Side-chain preferences of a minibinder against the mRNA interferase EndoA

The starting design was a helical minibinder of 72 residues, and it had no dependable placement on its target, the mRNA interferase EndoA from Planctomycetota. All structures and binding effects described here were computed rather than measured, and they may be mistaken.

Target sequence: MNVKRGDVVLVPFPFAGGGGVKRRPALVVQSDHNNSRLANTILAQITTRIRFVANEPTQLLLELSSHAGKQSGLLHDSAVSYENLITVLQADVVRVIGTLPDDTMLQINDCLKAALSLD

Starting binder sequence: SFQEILKKLGETGDFMVMLEIYRYLRAKHGDKMTKAEINELADLMVKTNATGDPKYMNAFIKVAMEIEKKYN

The predicted pose of the binder on its target:
Amino acid sequence: MNVKRGDVVLVPFPFAGGGGVKRRPALVVQSDHNNSRLANTILAQITTRIRFVANEPTQLLLELSSHAGKQSGLLHDSAVSYENLITVLQADVVRVIGTLPDDTMLQINDCLKAALSLD
Amino acid sequence: SFQEILKKLGETGDFMVMLEIYRYLRAKHGDKMTKAEINELADLMVKTNATGDPKYMNAFIKVAMEIEKKYN
Repeated sequence: MNVKRGDVVLVPFPFAGGGGVKRRPALVVQSDHNNSRLANTILAQITTRIRFVANEPTQLLLELSSHAGKQSGLLHDSAVSYENLITVLQADVVRVIGTLPDDTMLQINDCLKAALSLD
Repeated sequence: SFQEILKKLGETGDFMVMLEIYRYLRAKHGDKMTKAEINELADLMVKTNATGDPKYMNAFIKVAMEIEKKYN
């Protein structure tokens, strides 16, 4: 399937404890120019570990009550984290569960720039 | 090597290869690089990733080569 930048997707993630593979939410951050021409896409991780998100310029809070949270398809208050970007085959995406609005994707750009600058 | 990573970027246009180049420069020259140089590379990476416009990738390559030459 072809994904678009801003899609919230489920992807299989290897579980480090050896218990198999779990499906985790992630945000598509690769441009649609590249999504349309490459077999791969680039994902930012989404986590429910939000205790310190207010102090992290590299993370963006997605509250379920917010406009962005309501269209995200997420089940819990979450954060987009840019610590580790991963490349996956678009064919390995299980499904699109939601989409973030354009104004949220502008904030995503700022978080990515902050993460790169702190590196 | 730097030249090998640049060739890979030119062939693929892959953001993760841009990230590899960026990390190489930060590891090798990060203590000498200015905030302006770091921010320019980061900005070009974000614009490339958001738009897919090759002008930003081409500018990134030029700036990366200038930094490698300046501090090598």

Each step made one edit to the template, meaning the best design up to that point.

The first step, R26N in the binder's second helix, appeared to compromise predicted binding. It traded a long, positively charged side chain for a short amide, but neither version docked convincingly, so no particular contact could be blamed.

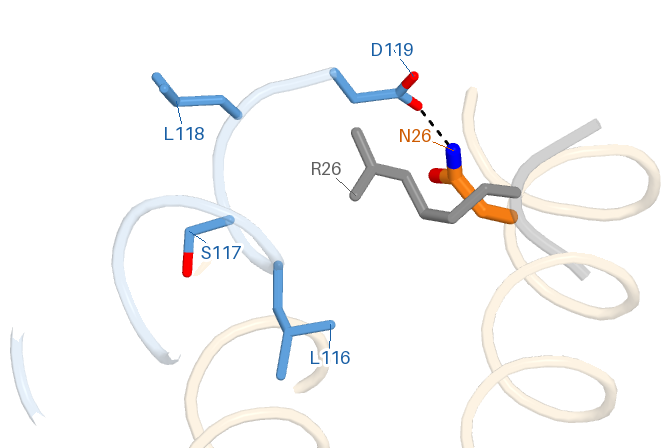
R26N near target Leu116, Ser117, Leu118 and Asp119, with the old side chain in gray, the new one in orange and target residues in blue. Dashes in these pictures mark polar contacts in a single prediction; the discussion ignores those that don't recur across predictions.

With F15M, in the same helix, the modelled interface was likely worse than the template's. Methionine kept the position hydrophobic while giving up a rigid aromatic ring. The binder's placement remained uncertain.

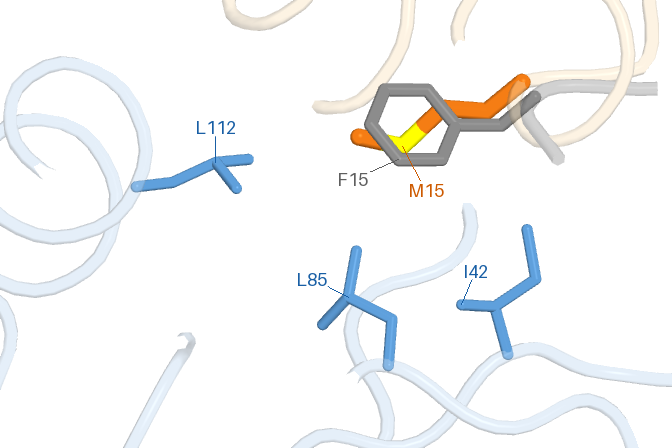
F15M with target Ile42, Leu85 and Leu112.

Next door, M16T was a predicted loss for binding. Threonine is shorter than methionine and less comfortable in a helix. Either property might have mattered, but there were no reliable contacts to judge by.

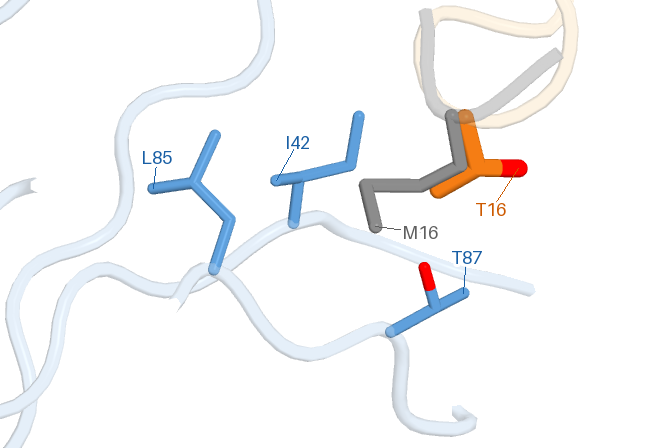
M16T with target Ile42, Leu85 and Thr87.

In the model, A42Y in the third helix probably impaired recognition of the target. A large aromatic group replaced a methyl, and the binder still found no settled position.

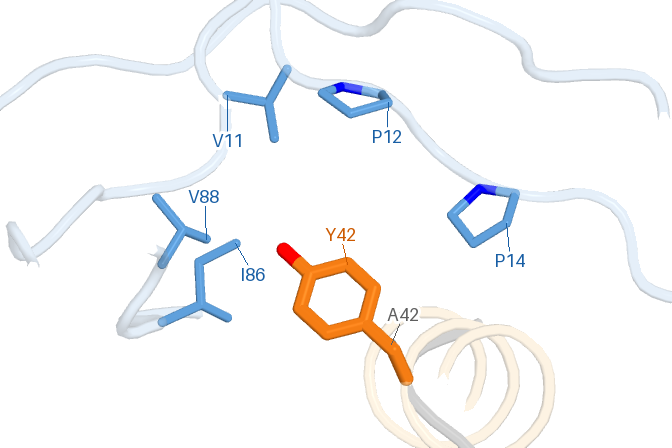
A42Y with target Val11, Pro12, Pro14, Ile86 and Val88, the old binder laid onto the new pose.

A50W, at the end of that helix, appeared to weaken computed binding. Tryptophan offered much more surface to bury, yet no trustworthy interface formed around it.

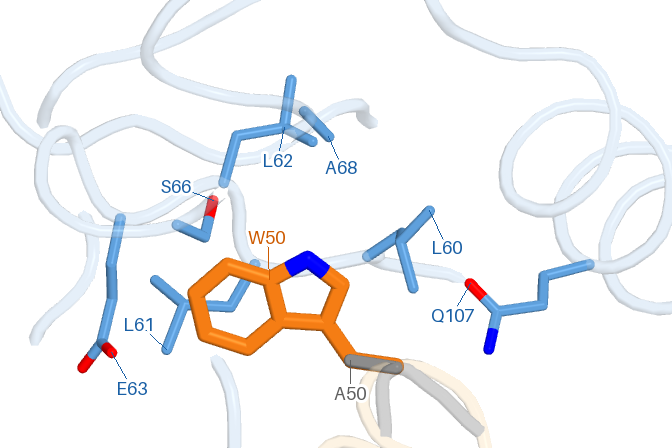
A50W with target residues including Leu60, Leu61, Leu62 and Glu63, the old binder laid onto the new pose.

The predicted interface for A50G was likely poorer than the template's. Alanine thus outranked both a larger and a smaller residue. Glycine may have loosened the helix, though the docking was too uncertain to explain either result.

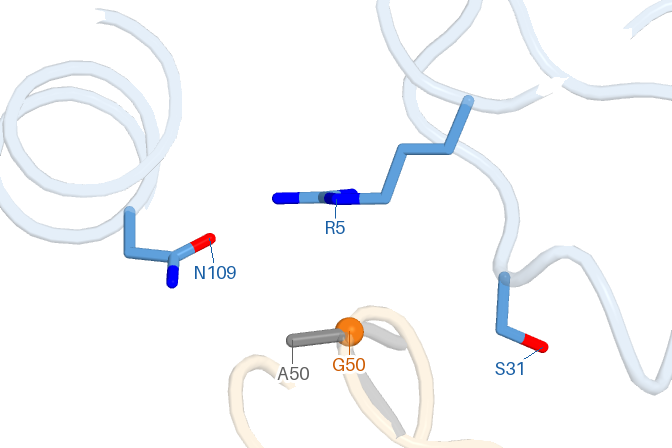
A50G with target Arg5, Ser31 and Asn109.

V46Q, one turn earlier, was a computed loss for binding. A polar amide replaced a compact hydrophobic group, with no well-defined complex before or after.

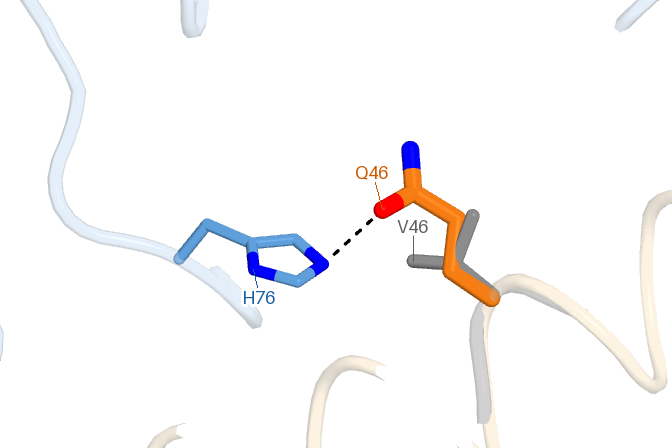
V46Q with target His76, the old binder laid onto the new pose.

According to the model, A42E probably hindered recognition. Like tyrosine, glutamate ranked below alanine here and left the placement unresolved. The starting design remained the template.

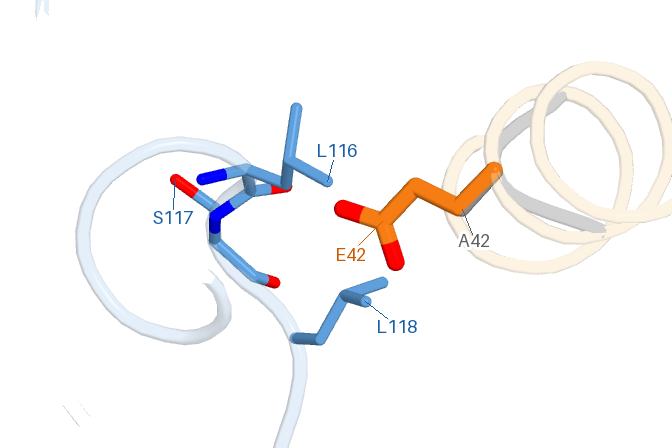
A42E with target Leu116, Ser117 and Leu118, the old binder laid onto the new pose.

N39S, early in the third helix, appeared to boost predicted binding greatly. The binder now took a definite position, with its Ser39 hydrogen-bonded to Lys113 on a target helix. The short hydroxyl may have fitted where the longer amide could not, although one bond hardly explained so large a change. The edit was carried forward.

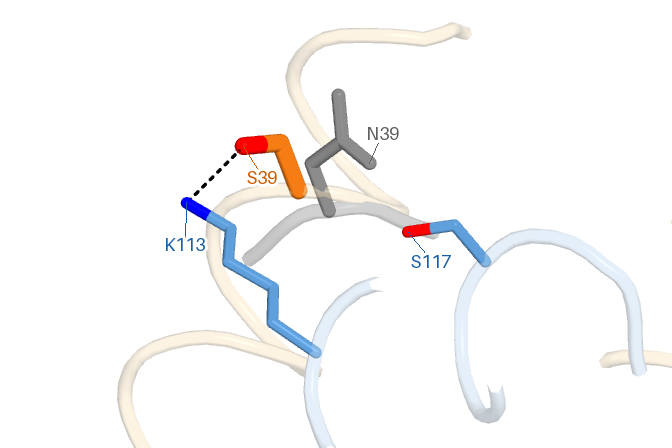
N39S with target Lys113 and Ser117.

With I21A, in the second helix, the modelled interface was likely better than the template's. Neither isoleucine nor alanine made a lasting contact with the target, so the effect was presumably indirect, perhaps through the packing of the binder's own helices. I21A joined N39S in the template.

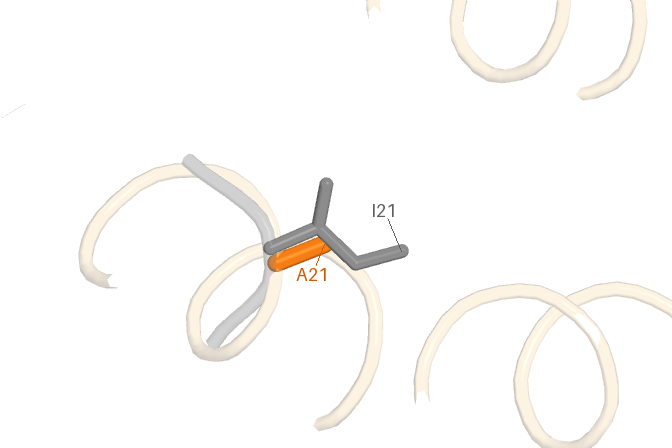
I21A, with no target residue close enough to be drawn.

N49Y, late in the third helix, was a large predicted loss for binding. Binder Asn49 had hydrogen-bonded to target Arg5 and the backbone of Val29, made a backbone-to-backbone bond with Ser31, and rested against Leu112. With tyrosine, the binder could no longer be placed reliably. A small amide can both donate and accept hydrogen bonds at close quarters, and the ring was probably too bulky to take over that role.

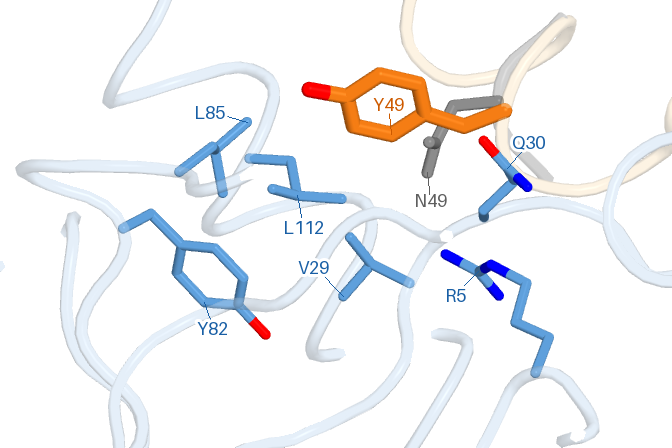
N49Y with target Arg5, Val29, Gln30, Tyr82, Leu85 and Leu112.

In the model, Y22L in the second helix probably impaired recognition severely. Binder Tyr22 had both lain against target Leu116 and hydrogen-bonded to its backbone, whereas leucine only grazed it. Binder Phe15 gained packing with target Leu85 and Leu116, and binder Arg26 gained a bond to the backbone of target Ser117, but binder Asn49 lost its contacts with target Arg5 and Leu112. The site seemed to need tyrosine's combination of reach and a hydroxyl.

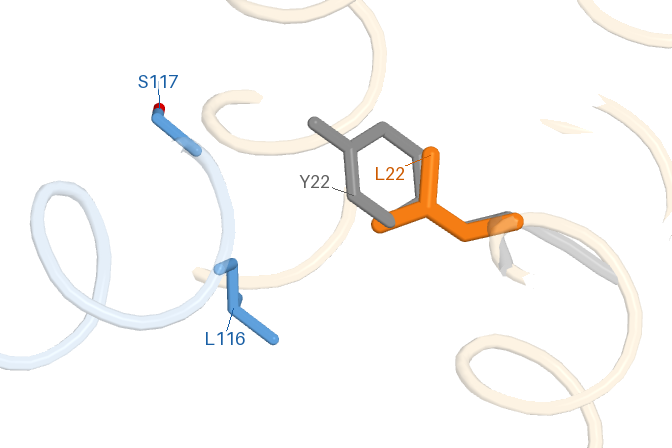
Y22L with target Leu116 and Ser117.

V46Q, tried again on the template carrying N39S and I21A, appeared to compromise predicted binding badly. Binder Val46 had nestled among Asn109, Leu112 and Lys113 of the target helix, and with glutamine the defined docking disappeared. Valine probably suited the leucine and the hydrocarbon stem of the lysine, where a longer, polar group would be costly to bury.

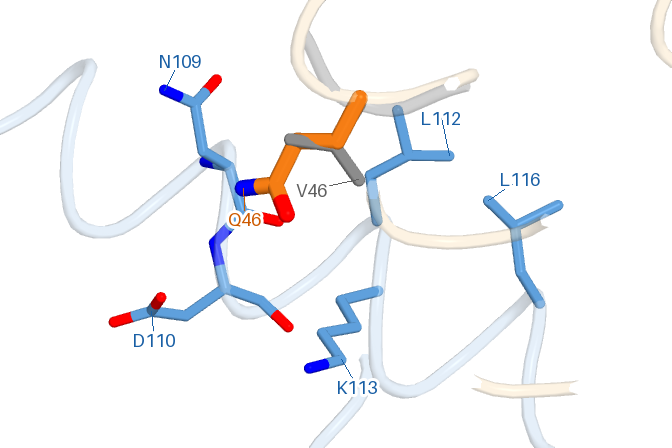
V46Q with target Asn109, Asp110, Leu112, Lys113 and Leu116, the variant laid onto the earlier design's pose.

The computed interface for R26K was likely worse than the template's. Binder Arg26 had hydrogen-bonded to the backbone of target Leu116 and leaned on Asp119 in the target's tail. Lysine bonded to the backbones of Leu116, Ser117 and Asp119, while binder Phe15 exchanged target Leu112 for Leu85. Keeping the charge and adding bonding partners was not enough. Since asparagine had also ranked lower, arginine's long reach and broad, flat tip may have been what counted.

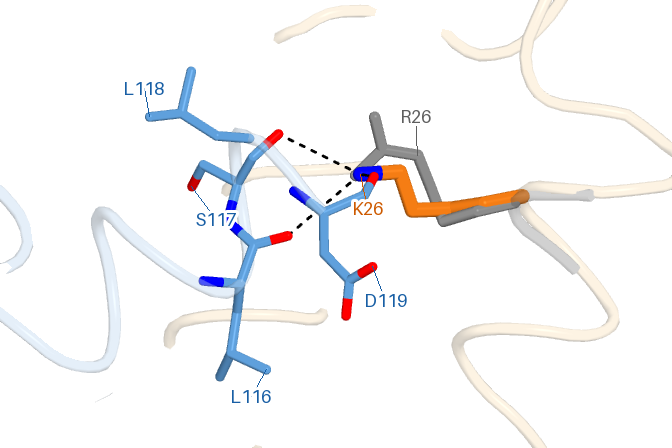
R26K with target Leu116, Ser117, Leu118 and Asp119.

F15D was a heavy predicted loss for binding. Binder Phe15 had covered Ile42 on a target strand and Leu112 on the target helix, and the aspartate variant had no convincing placement. A short, charged group is a poor partner for two hydrophobic side chains. Together with the earlier methionine result, this suggested that the ring's shape mattered as well as its greasiness.

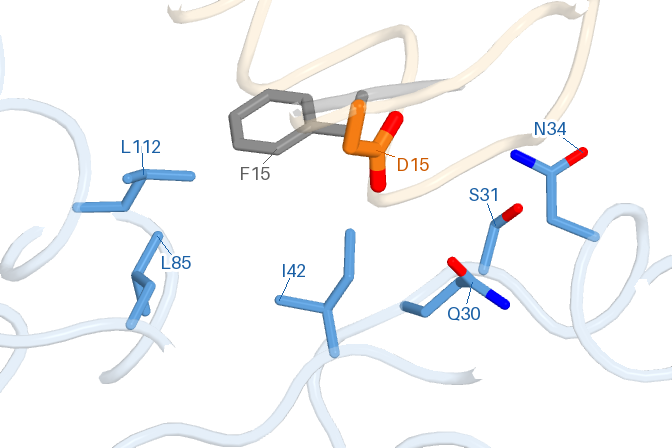
F15D with target Gln30, Ser31, Asn34, Ile42, Leu85 and Leu112, the variant laid onto the earlier design's pose.

According to the model, G13P, in the loop between the first two helices, probably harmed recognition greatly. The backbone of binder Gly13 had bonded to target Asn34, while that of proline bonded to Arg37 instead. Binder Thr12 lost its own backbone bond to target Arg37 and binder Asn49 its bond to target Arg5, although binder Phe15 picked up target Leu85. Proline's constrained ring probably denied the loop a shape that glycine allowed.

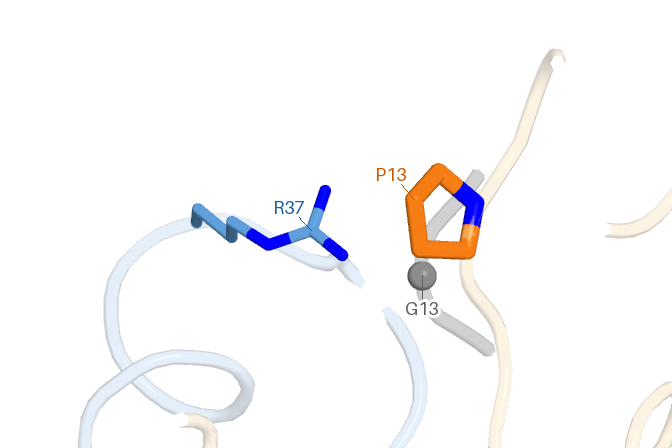
G13P with target Arg37.

T48Y, in the third helix, appeared to strengthen predicted binding. Threonine had only brushed target Ser31, whereas tyrosine reached target Asn34 and hydrogen-bonded to it. Further bonds formed from the backbone of binder Gly13 to target Arg37, from binder Arg26 to the backbone of target Leu118, and from the backbone of binder Gly52 to target Ser31. The longer side chain may have helped seat the whole binder, and the edit was kept.

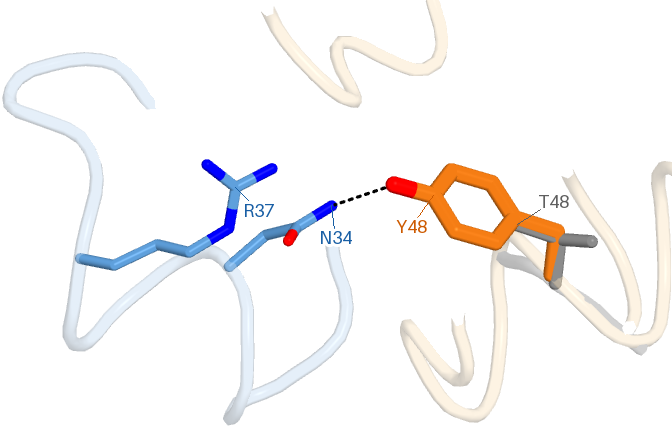
T48Y with target Asn34 and Arg37.

When Y22L was repeated with Tyr48 in place, the modelled interface was likely worse than the template's. Leucine did pack against target Leu116 this time, but it had no hydroxyl for the backbone bond. Binder Arg26 added a bond to the backbone of target Ser117 and packing with Asp119, while binder Asn49 lost a bond to target Tyr82. The penalty was milder than before, but it suggested that packing alone could not replace tyrosine, which stayed.

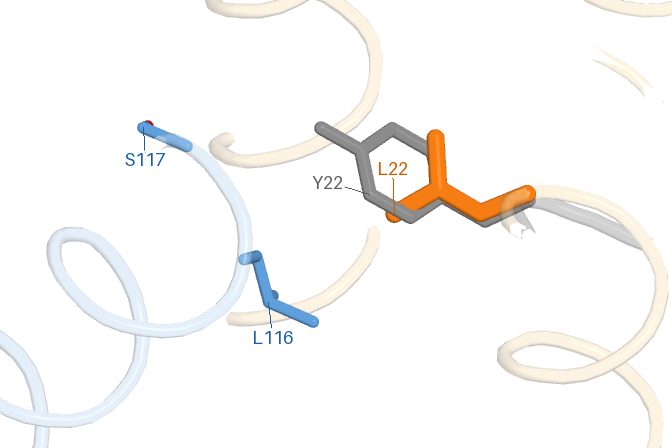
Y22L with target Leu116 and Ser117.

The best design overall carried N39S, I21A and T48Y. It ranked far above the start in predicted binding, and its interface was modelled with confidence.

Final binder sequence: SFQEILKKLGETGDFMVMLEAYRYLRAKHGDKMTKAEISELADLMVKYNATGDPKYMNAFIKVAMEIEKKYN

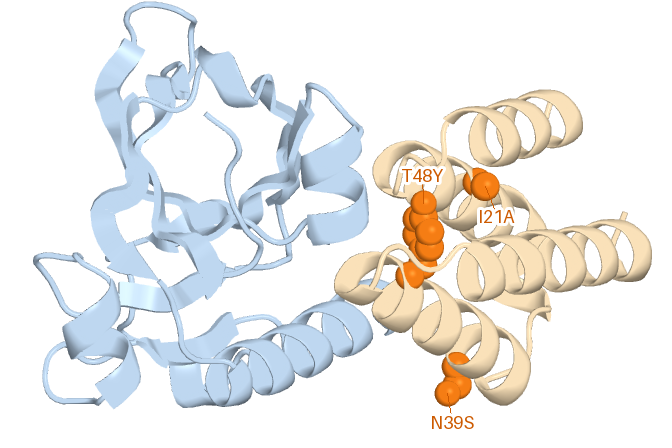
The whole final complex, with the target in pale blue, the binder in pale orange and the side chains that differ from the start as orange spheres.

The predictions favored a binder that covered the target's hydrophobic patch with closely fitted side chains. In the binder's second helix, aromatic Phe15 lay over target Ile42 and Leu112, and flexible Met16 over target Ile42 and Leu85. In its third helix, compact Val46 sat against target Asn109, Leu112 and Lys113, while binder Ala42 and Met45 met target Leu116.

Around that core, they favored polar groups of suitable length. At one edge, binder Tyr22 and Arg26 held the target's backbone near its C terminus, and the arginine formed a salt bridge with target Asp119. The binder's small Ser39 and acidic Asp43 shared target Lys113. At the other edge, binder Tyr48 reached target Asn34, and binder Asn49 engaged target Ser31, Tyr82 and Leu112. The binder's backbone at Thr12, Gly13 and Gly52 added bonds along the target stretch from Ser31 to Arg37. Away from the interface, alanine was preferred to isoleucine at binder position 21.

The predictions argued against polar or charged replacements at binder positions 15, 16, 42 and 46, large rings at 42, 49 and 50, proline at 13 and glycine at 50. Even the seemingly mild F15M, Y22L and R26K ranked lower, so a side chain's shape and hydrogen-bonding geometry seemed worth preserving along with its hydrophobicity or charge.